The target was the chromosome partition protein Smc from Candidatus Anoxychlamydiales bacterium, possibly a single domain of it. Its binding site lay along helices, where hydrophobic side chains were interspersed with charged and polar ones. Everything said here about structures and binding outcomes was computed rather than measured.

Target sequence: MSTQSGEIRLREQAKGAVARLRELLEEQSNKTVKEIQALELTAKKIEALMQEVKSLSLGNQELADQLLPKHSKEAVLQEMSKIDLQIASLNDSFSHIHQQIQIGEKKLQQFKQSFEEKIQQEEQSFEEKIQRIESLKKMFL

Starting 64-residue minibinder: DDDDDLDDDDLDDDSSPLERKSRRELRKLRRIYRAVADSPEEKAQIDANFKELFEATKKFNFFN

The binder met the site with its second and third helices and its C-terminal tail. Each variant was made from the best design so far, the incumbent, and compared with it.

The first variant was S22R/N49D/F63P. Binder Ser22 had grazed the target's Leu21 and Leu24, Asn49 had hydrogen-bonded to its Glu122, and Phe63 had lain against its Thr32, Glu35, Ile36, Leu39, Gln100 and Gly104. The variant ranked far lower, with no reliable placement on the target. An aspartate facing a glutamate and a proline in place of a large ring were both plausible liabilities, but neither was tested alone.

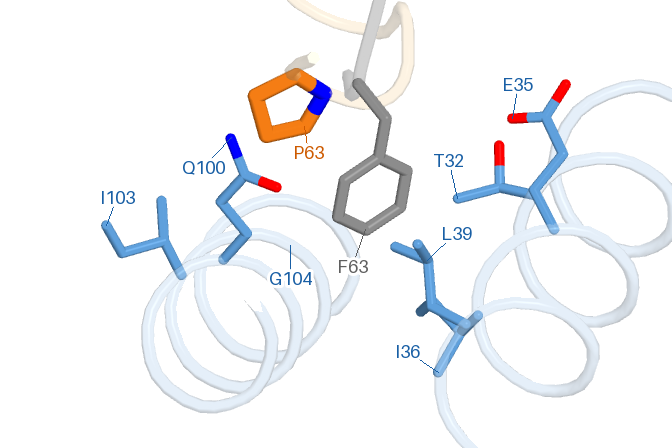
F63P near target Thr32, Ile36 and Leu39, with the old side chain gray, the new one orange and target residues blue. Here and below, any dashes link polar atoms that lie close in one sampled model; some don't hold up in repeat predictions, and the text doesn't count them.

A37S/N61T/F63Q altered the same tail phenylalanine and two binder loop residues that had no steady partners. It ranked lower. Ser37 remained free, Thr61 brushed target Gln28, and Gln63 made no lasting contact, while neighboring tail contacts shifted. A polar amide was probably a poor match for the target's Ile36 and Leu39.

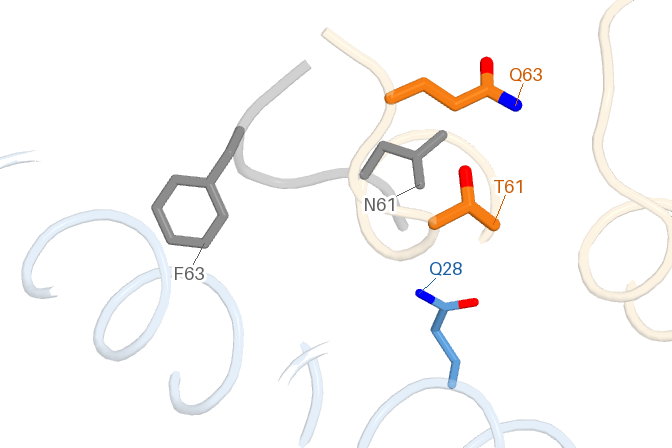
F63Q and N61T near target Gln28, with the old binder laid onto the new pose.

In L18V/V36G/F60E, binder Leu18 had touched the target's Glu27 and Gln28, and Val36 its Phe126, Lys129, Ile130 and Ile133. Binder Phe60 had rested on target Phe111 and Gln28, with a backbone hydrogen bond to the latter. The result ranked lower. Val18 met target Leu24 and Glu27, Gly36 offered only a backbone hydrogen bond to Lys129, and Glu60 found no steady partner. The salt bridge from binder Asp38 to target Lys129 also disappeared. Giving up hydrophobic surface at both ends of the site was the likely cost.

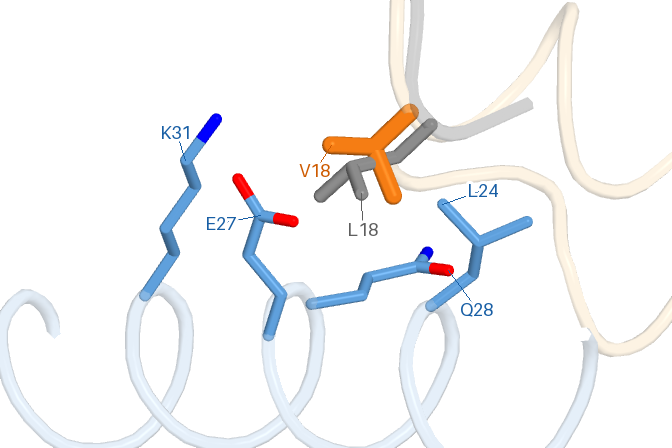
L18V beside target Leu24, Glu27, Gln28 and Lys31.

L26I changed a leucine in the binder's second helix that lay against target Leu21 and Phe115. This variant ranked far lower and could not be placed with confidence. Isoleucine is the same size as leucine but branches closer to the backbone, which may have disturbed the helix or its fit.

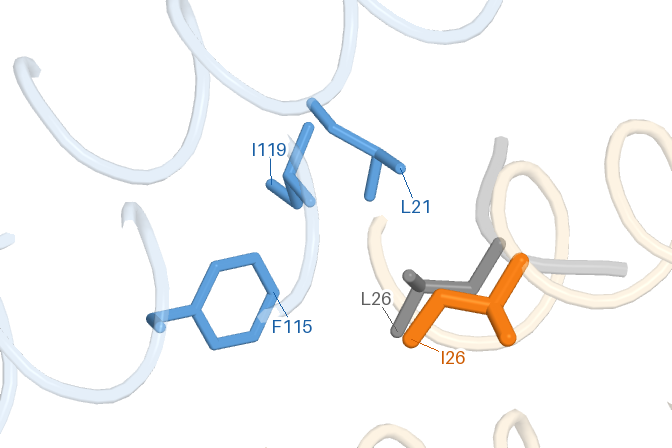
L26I beside target Leu21, Phe115 and Ile119.

Binder Glu52, in the third helix, had leaned on target Lys118 and formed a salt bridge with it. Its replacement in E52R ranked far lower, leaving no dependable pose. Reversing the charge presumably turned attraction into repulsion.

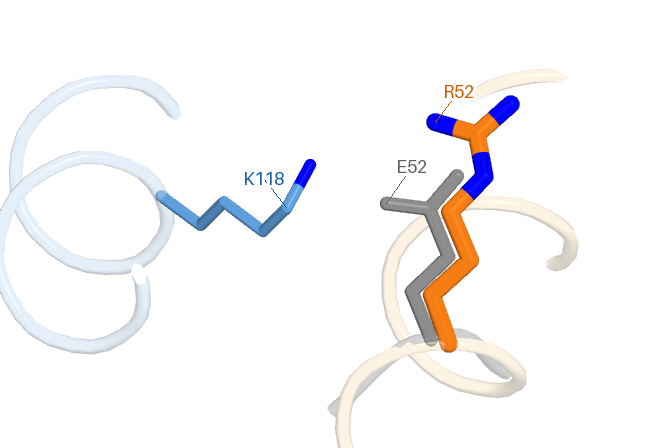
E52R and target Lys118, with the variant laid onto the earlier design's pose.

N61A replaced a tail asparagine that had no persistent contact with the target. It ranked far lower, and its position on the target was uncertain. The contacts did not explain this result.

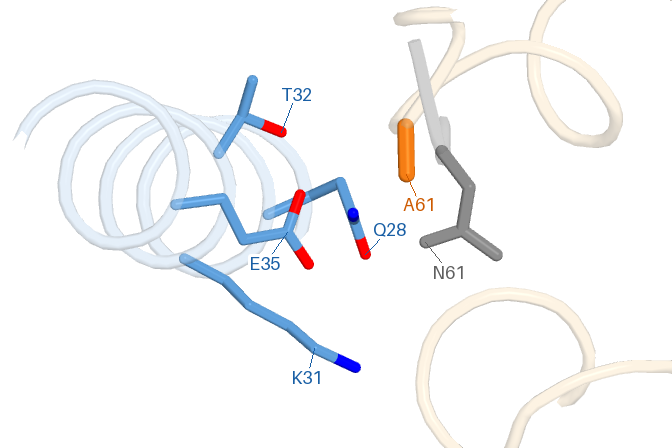
N61A near target Gln28, Lys31, Thr32 and Glu35.

F63Y added a hydroxyl to the binder ring that lay among the target's Thr32, Ile36, Leu39 and their neighbors. The variant fell far below the incumbent. Tyr63 touched only target Gln100, suggesting that the patch could not accommodate the added length or polarity.

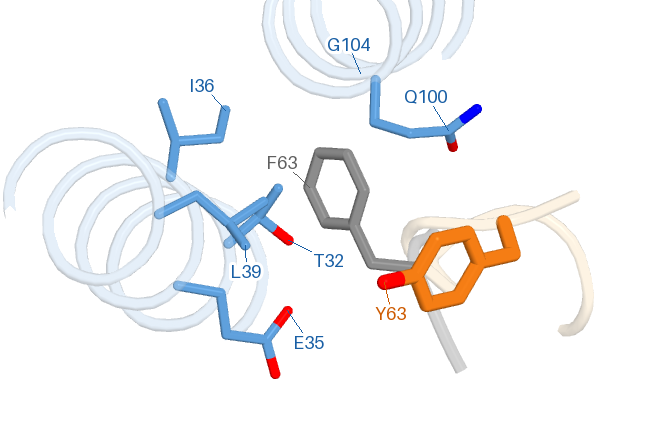
F63Y among target Thr32, Glu35, Ile36, Leu39, Gln100 and Gly104.

Next came S16A/L53F/F60Y. Binder Ser16 had no regular partner, Leu53 had nestled against the target's Phe115, Lys118 and Ile119, and Phe60 against its Gln28 and Phe111. The combination ranked far lower and yielded no trustworthy complex. Crowding by either enlarged side chain was possible, though their effects could not be separated.

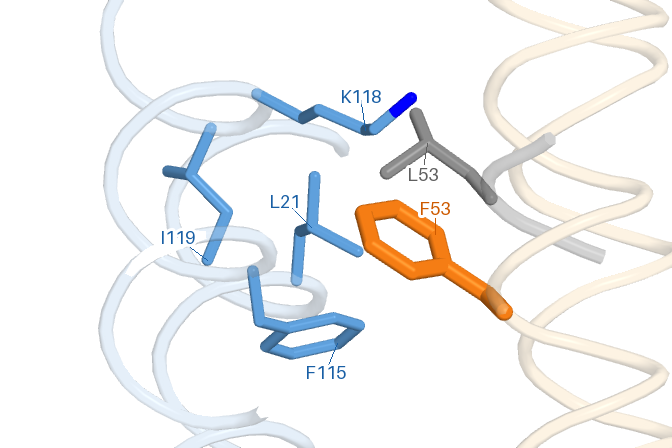
L53F beside target Leu21, Phe115, Lys118 and Ile119.

Y33L/E42D/F63I involved binder Tyr33, which had contacted target Glu122 and Phe126, Glu42, which had paired with target Lys129, and Phe63 on the patch around target Ile36. It ranked far lower, without a settled pose. The loss of aromatic surface, the shorter reach of aspartate and the branching of isoleucine could each have contributed.

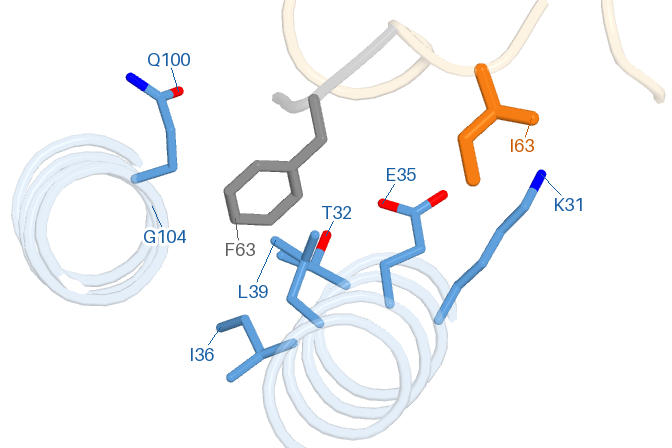
F63I near target Thr32, Ile36 and Leu39, with the variant laid onto the earlier design's pose.

L53Y changed only the binder leucine seated against target Phe115, Lys118 and Ile119. This too ranked far lower, and no convincing arrangement emerged. Together with the earlier variant containing phenylalanine here, it suggested that the space suited leucine better than a rigid ring.

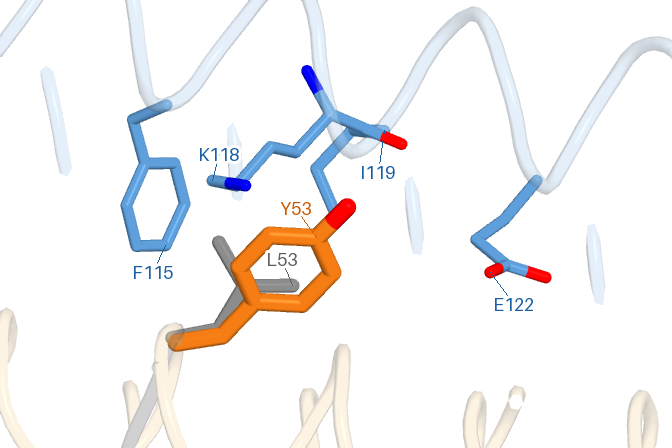
L53Y near target Phe115, Lys118, Ile119 and Glu122, with the variant laid onto the earlier design's pose.

A56M lengthened an alanine in the binder's third helix that had touched target Phe111 and Phe115. It ranked higher and became the incumbent. Met56 kept those partners and also reached target Ser114 and Lys118. Its flexible, nonpolar chain probably covered surface that a methyl group had left open, fitting along the aromatic rings and the hydrocarbon stem of the lysine.

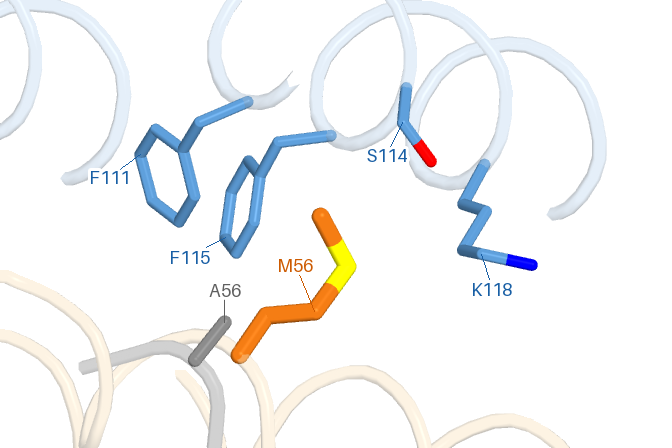
A56M against target Phe111, Ser114, Phe115 and Lys118.

In K28E/M56A/T57V, binder Lys28 had sat near the like charge of target Arg20, Met56 had spanned the surface from target Phe111 to Lys118, and Thr57 had skimmed target Phe115. The variant ranked lower. Glu28 formed no salt bridge, merely brushing target Gln13 and Ala17, while Val57 settled against Phe115 and Ala56 gave up Ser114 and Lys118. Binder Phe60 lost its hydrogen bond, and Phe62 its contact with target Leu108. Any benefit from removing the charge repulsion apparently did not offset these losses.

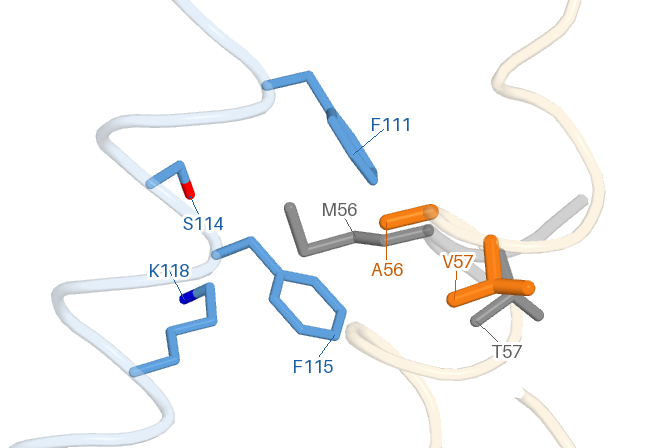
M56A and T57V beside target Phe111, Ser114, Phe115 and Lys118.

E25I/I32L/F62W altered three interface residues. Binder Glu25 had touched target Leu21 and formed a salt bridge with Arg20. Binder Ile32 had met the target's Leu10, Gln13, Ala14 and Phe126, and Phe62 its Thr32, Lys107, Leu108 and Phe111. The design ranked far lower and lacked a credible pose. It removed a charge pair and reshaped two hydrophobic side chains at once, so no single cause could be assigned.

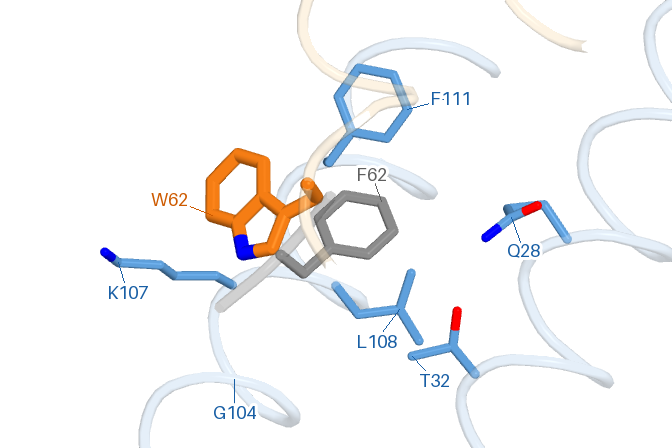
F62W near target Thr32, Lys107, Leu108 and Phe111.

R31K/M56A/N64Q changed binder Arg31, which had no steady partner, Met56 on the surface around target Phe115, and Asn64, whose backbone had hydrogen-bonded to target Gln100. It ranked far lower. Neither Lys31 nor Gln64 held a contact, and Ala56 retained only target Phe115. Losing the methionine probably mattered, although the other replacements may have deepened the drop.

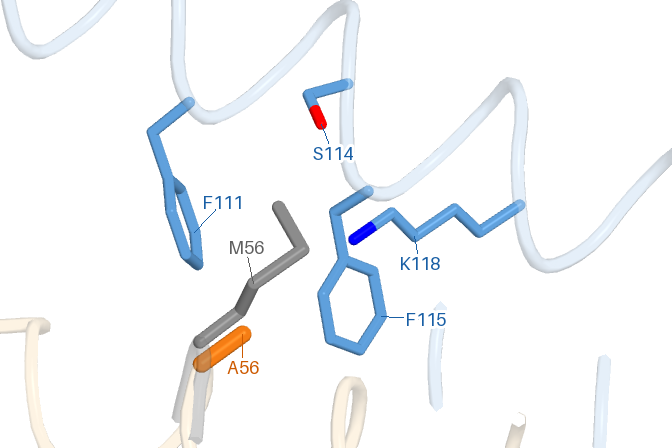
M56A beside target Phe111, Ser114, Phe115 and Lys118.

In K21A/S22M/F63L, binder Lys21 had rested on target Leu24, Ser22 had only grazed target Leu21 and Leu24, and Phe63 had covered the patch around target Ile36. This variant ranked higher and took over as the incumbent, carrying Met56 with it. Ala21 still touched target Leu24, and Met22 lay against the target's Leu21, Leu24 and Phe115. Leu63 kept a smaller footprint on target Glu35, Ile36 and Leu39, and binder Phe60 lost its backbone hydrogen bond. Filling a hydrophobic gap with methionine was an attractive explanation, but none of the three replacements was isolated.

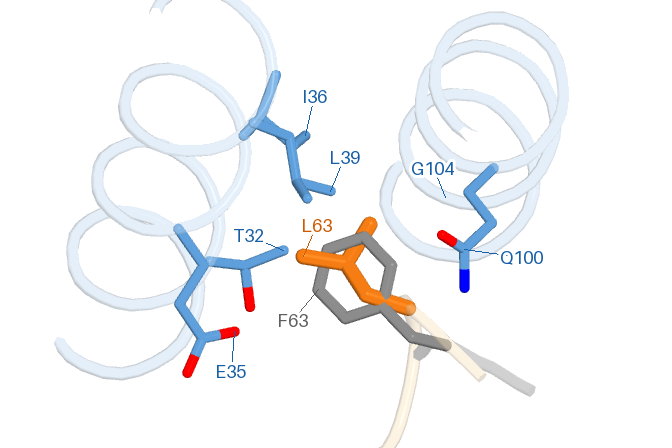
F63L among target Thr32, Glu35, Ile36, Leu39, Gln100 and Gly104.

F62I replaced the tail ring that lay against target Thr32, Lys107, Leu108 and Phe111. It ranked lower. Ile62 retained only Lys107, and although binder Phe60 picked up target Leu108, Met22 lost target Leu21 and Leu63 lost target Ile36. The smaller, branched side chain probably could not span the surface that the flat ring had covered.

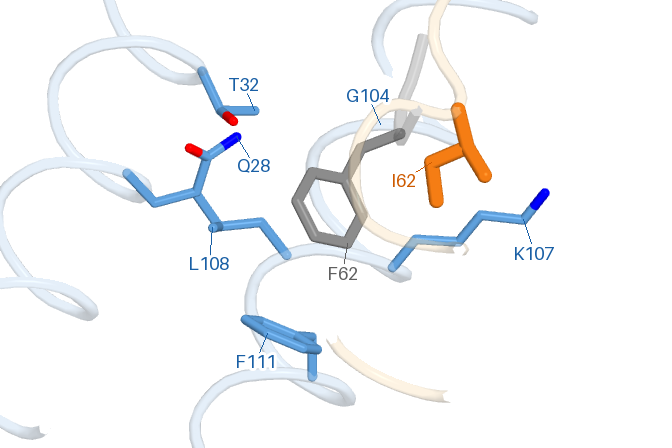
F62I near target Thr32, Lys107, Leu108 and Phe111.

The best design overall was therefore K21A/S22M/A56M/F63L. It ranked far higher than the starting binder, and its interface was predicted with confidence.

Final sequence: DDDDDLDDDDLDDDSSPLERAMRRELRKLRRIYRAVADSPEEKAQIDANFKELFEMTKKFNFLN

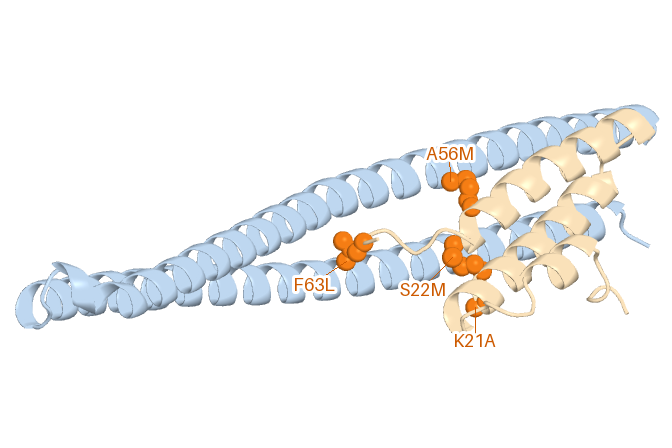
The final complex, with the target pale blue, the binder pale orange and side chains that differ from the start as orange spheres.

The predictions favored a long hydrophobic binding face with well-matched shapes. On the binder's second helix, Leu26, Leu29, Ile32, Tyr33 and Val36 covered the target from Leu21 and Ala14 to Phe126 and Ile133. On the third, Leu53 and Met56 flanked target Phe115. Long, flexible methionine was favored at binder position 56 and, less certainly, at 22. In the tail, the preferred residues were phenylalanine at 60 and 62, against target Phe111, and leucine or phenylalanine at 63, against target Ile36 and Leu39. Polar partners completed the interface, with binder Glu52 facing target Lys118, Asp38 and Glu42 facing Lys129, and Asn49 facing Glu122.

The predictions disfavored a positive charge at binder position 52, a ring at 53, isoleucine at 26 or 62, tyrosine at 63 and a return to alanine at 56. They also favored keeping Asn61 over alanine, a reminder that a residue without steady target contacts was not necessarily free to change.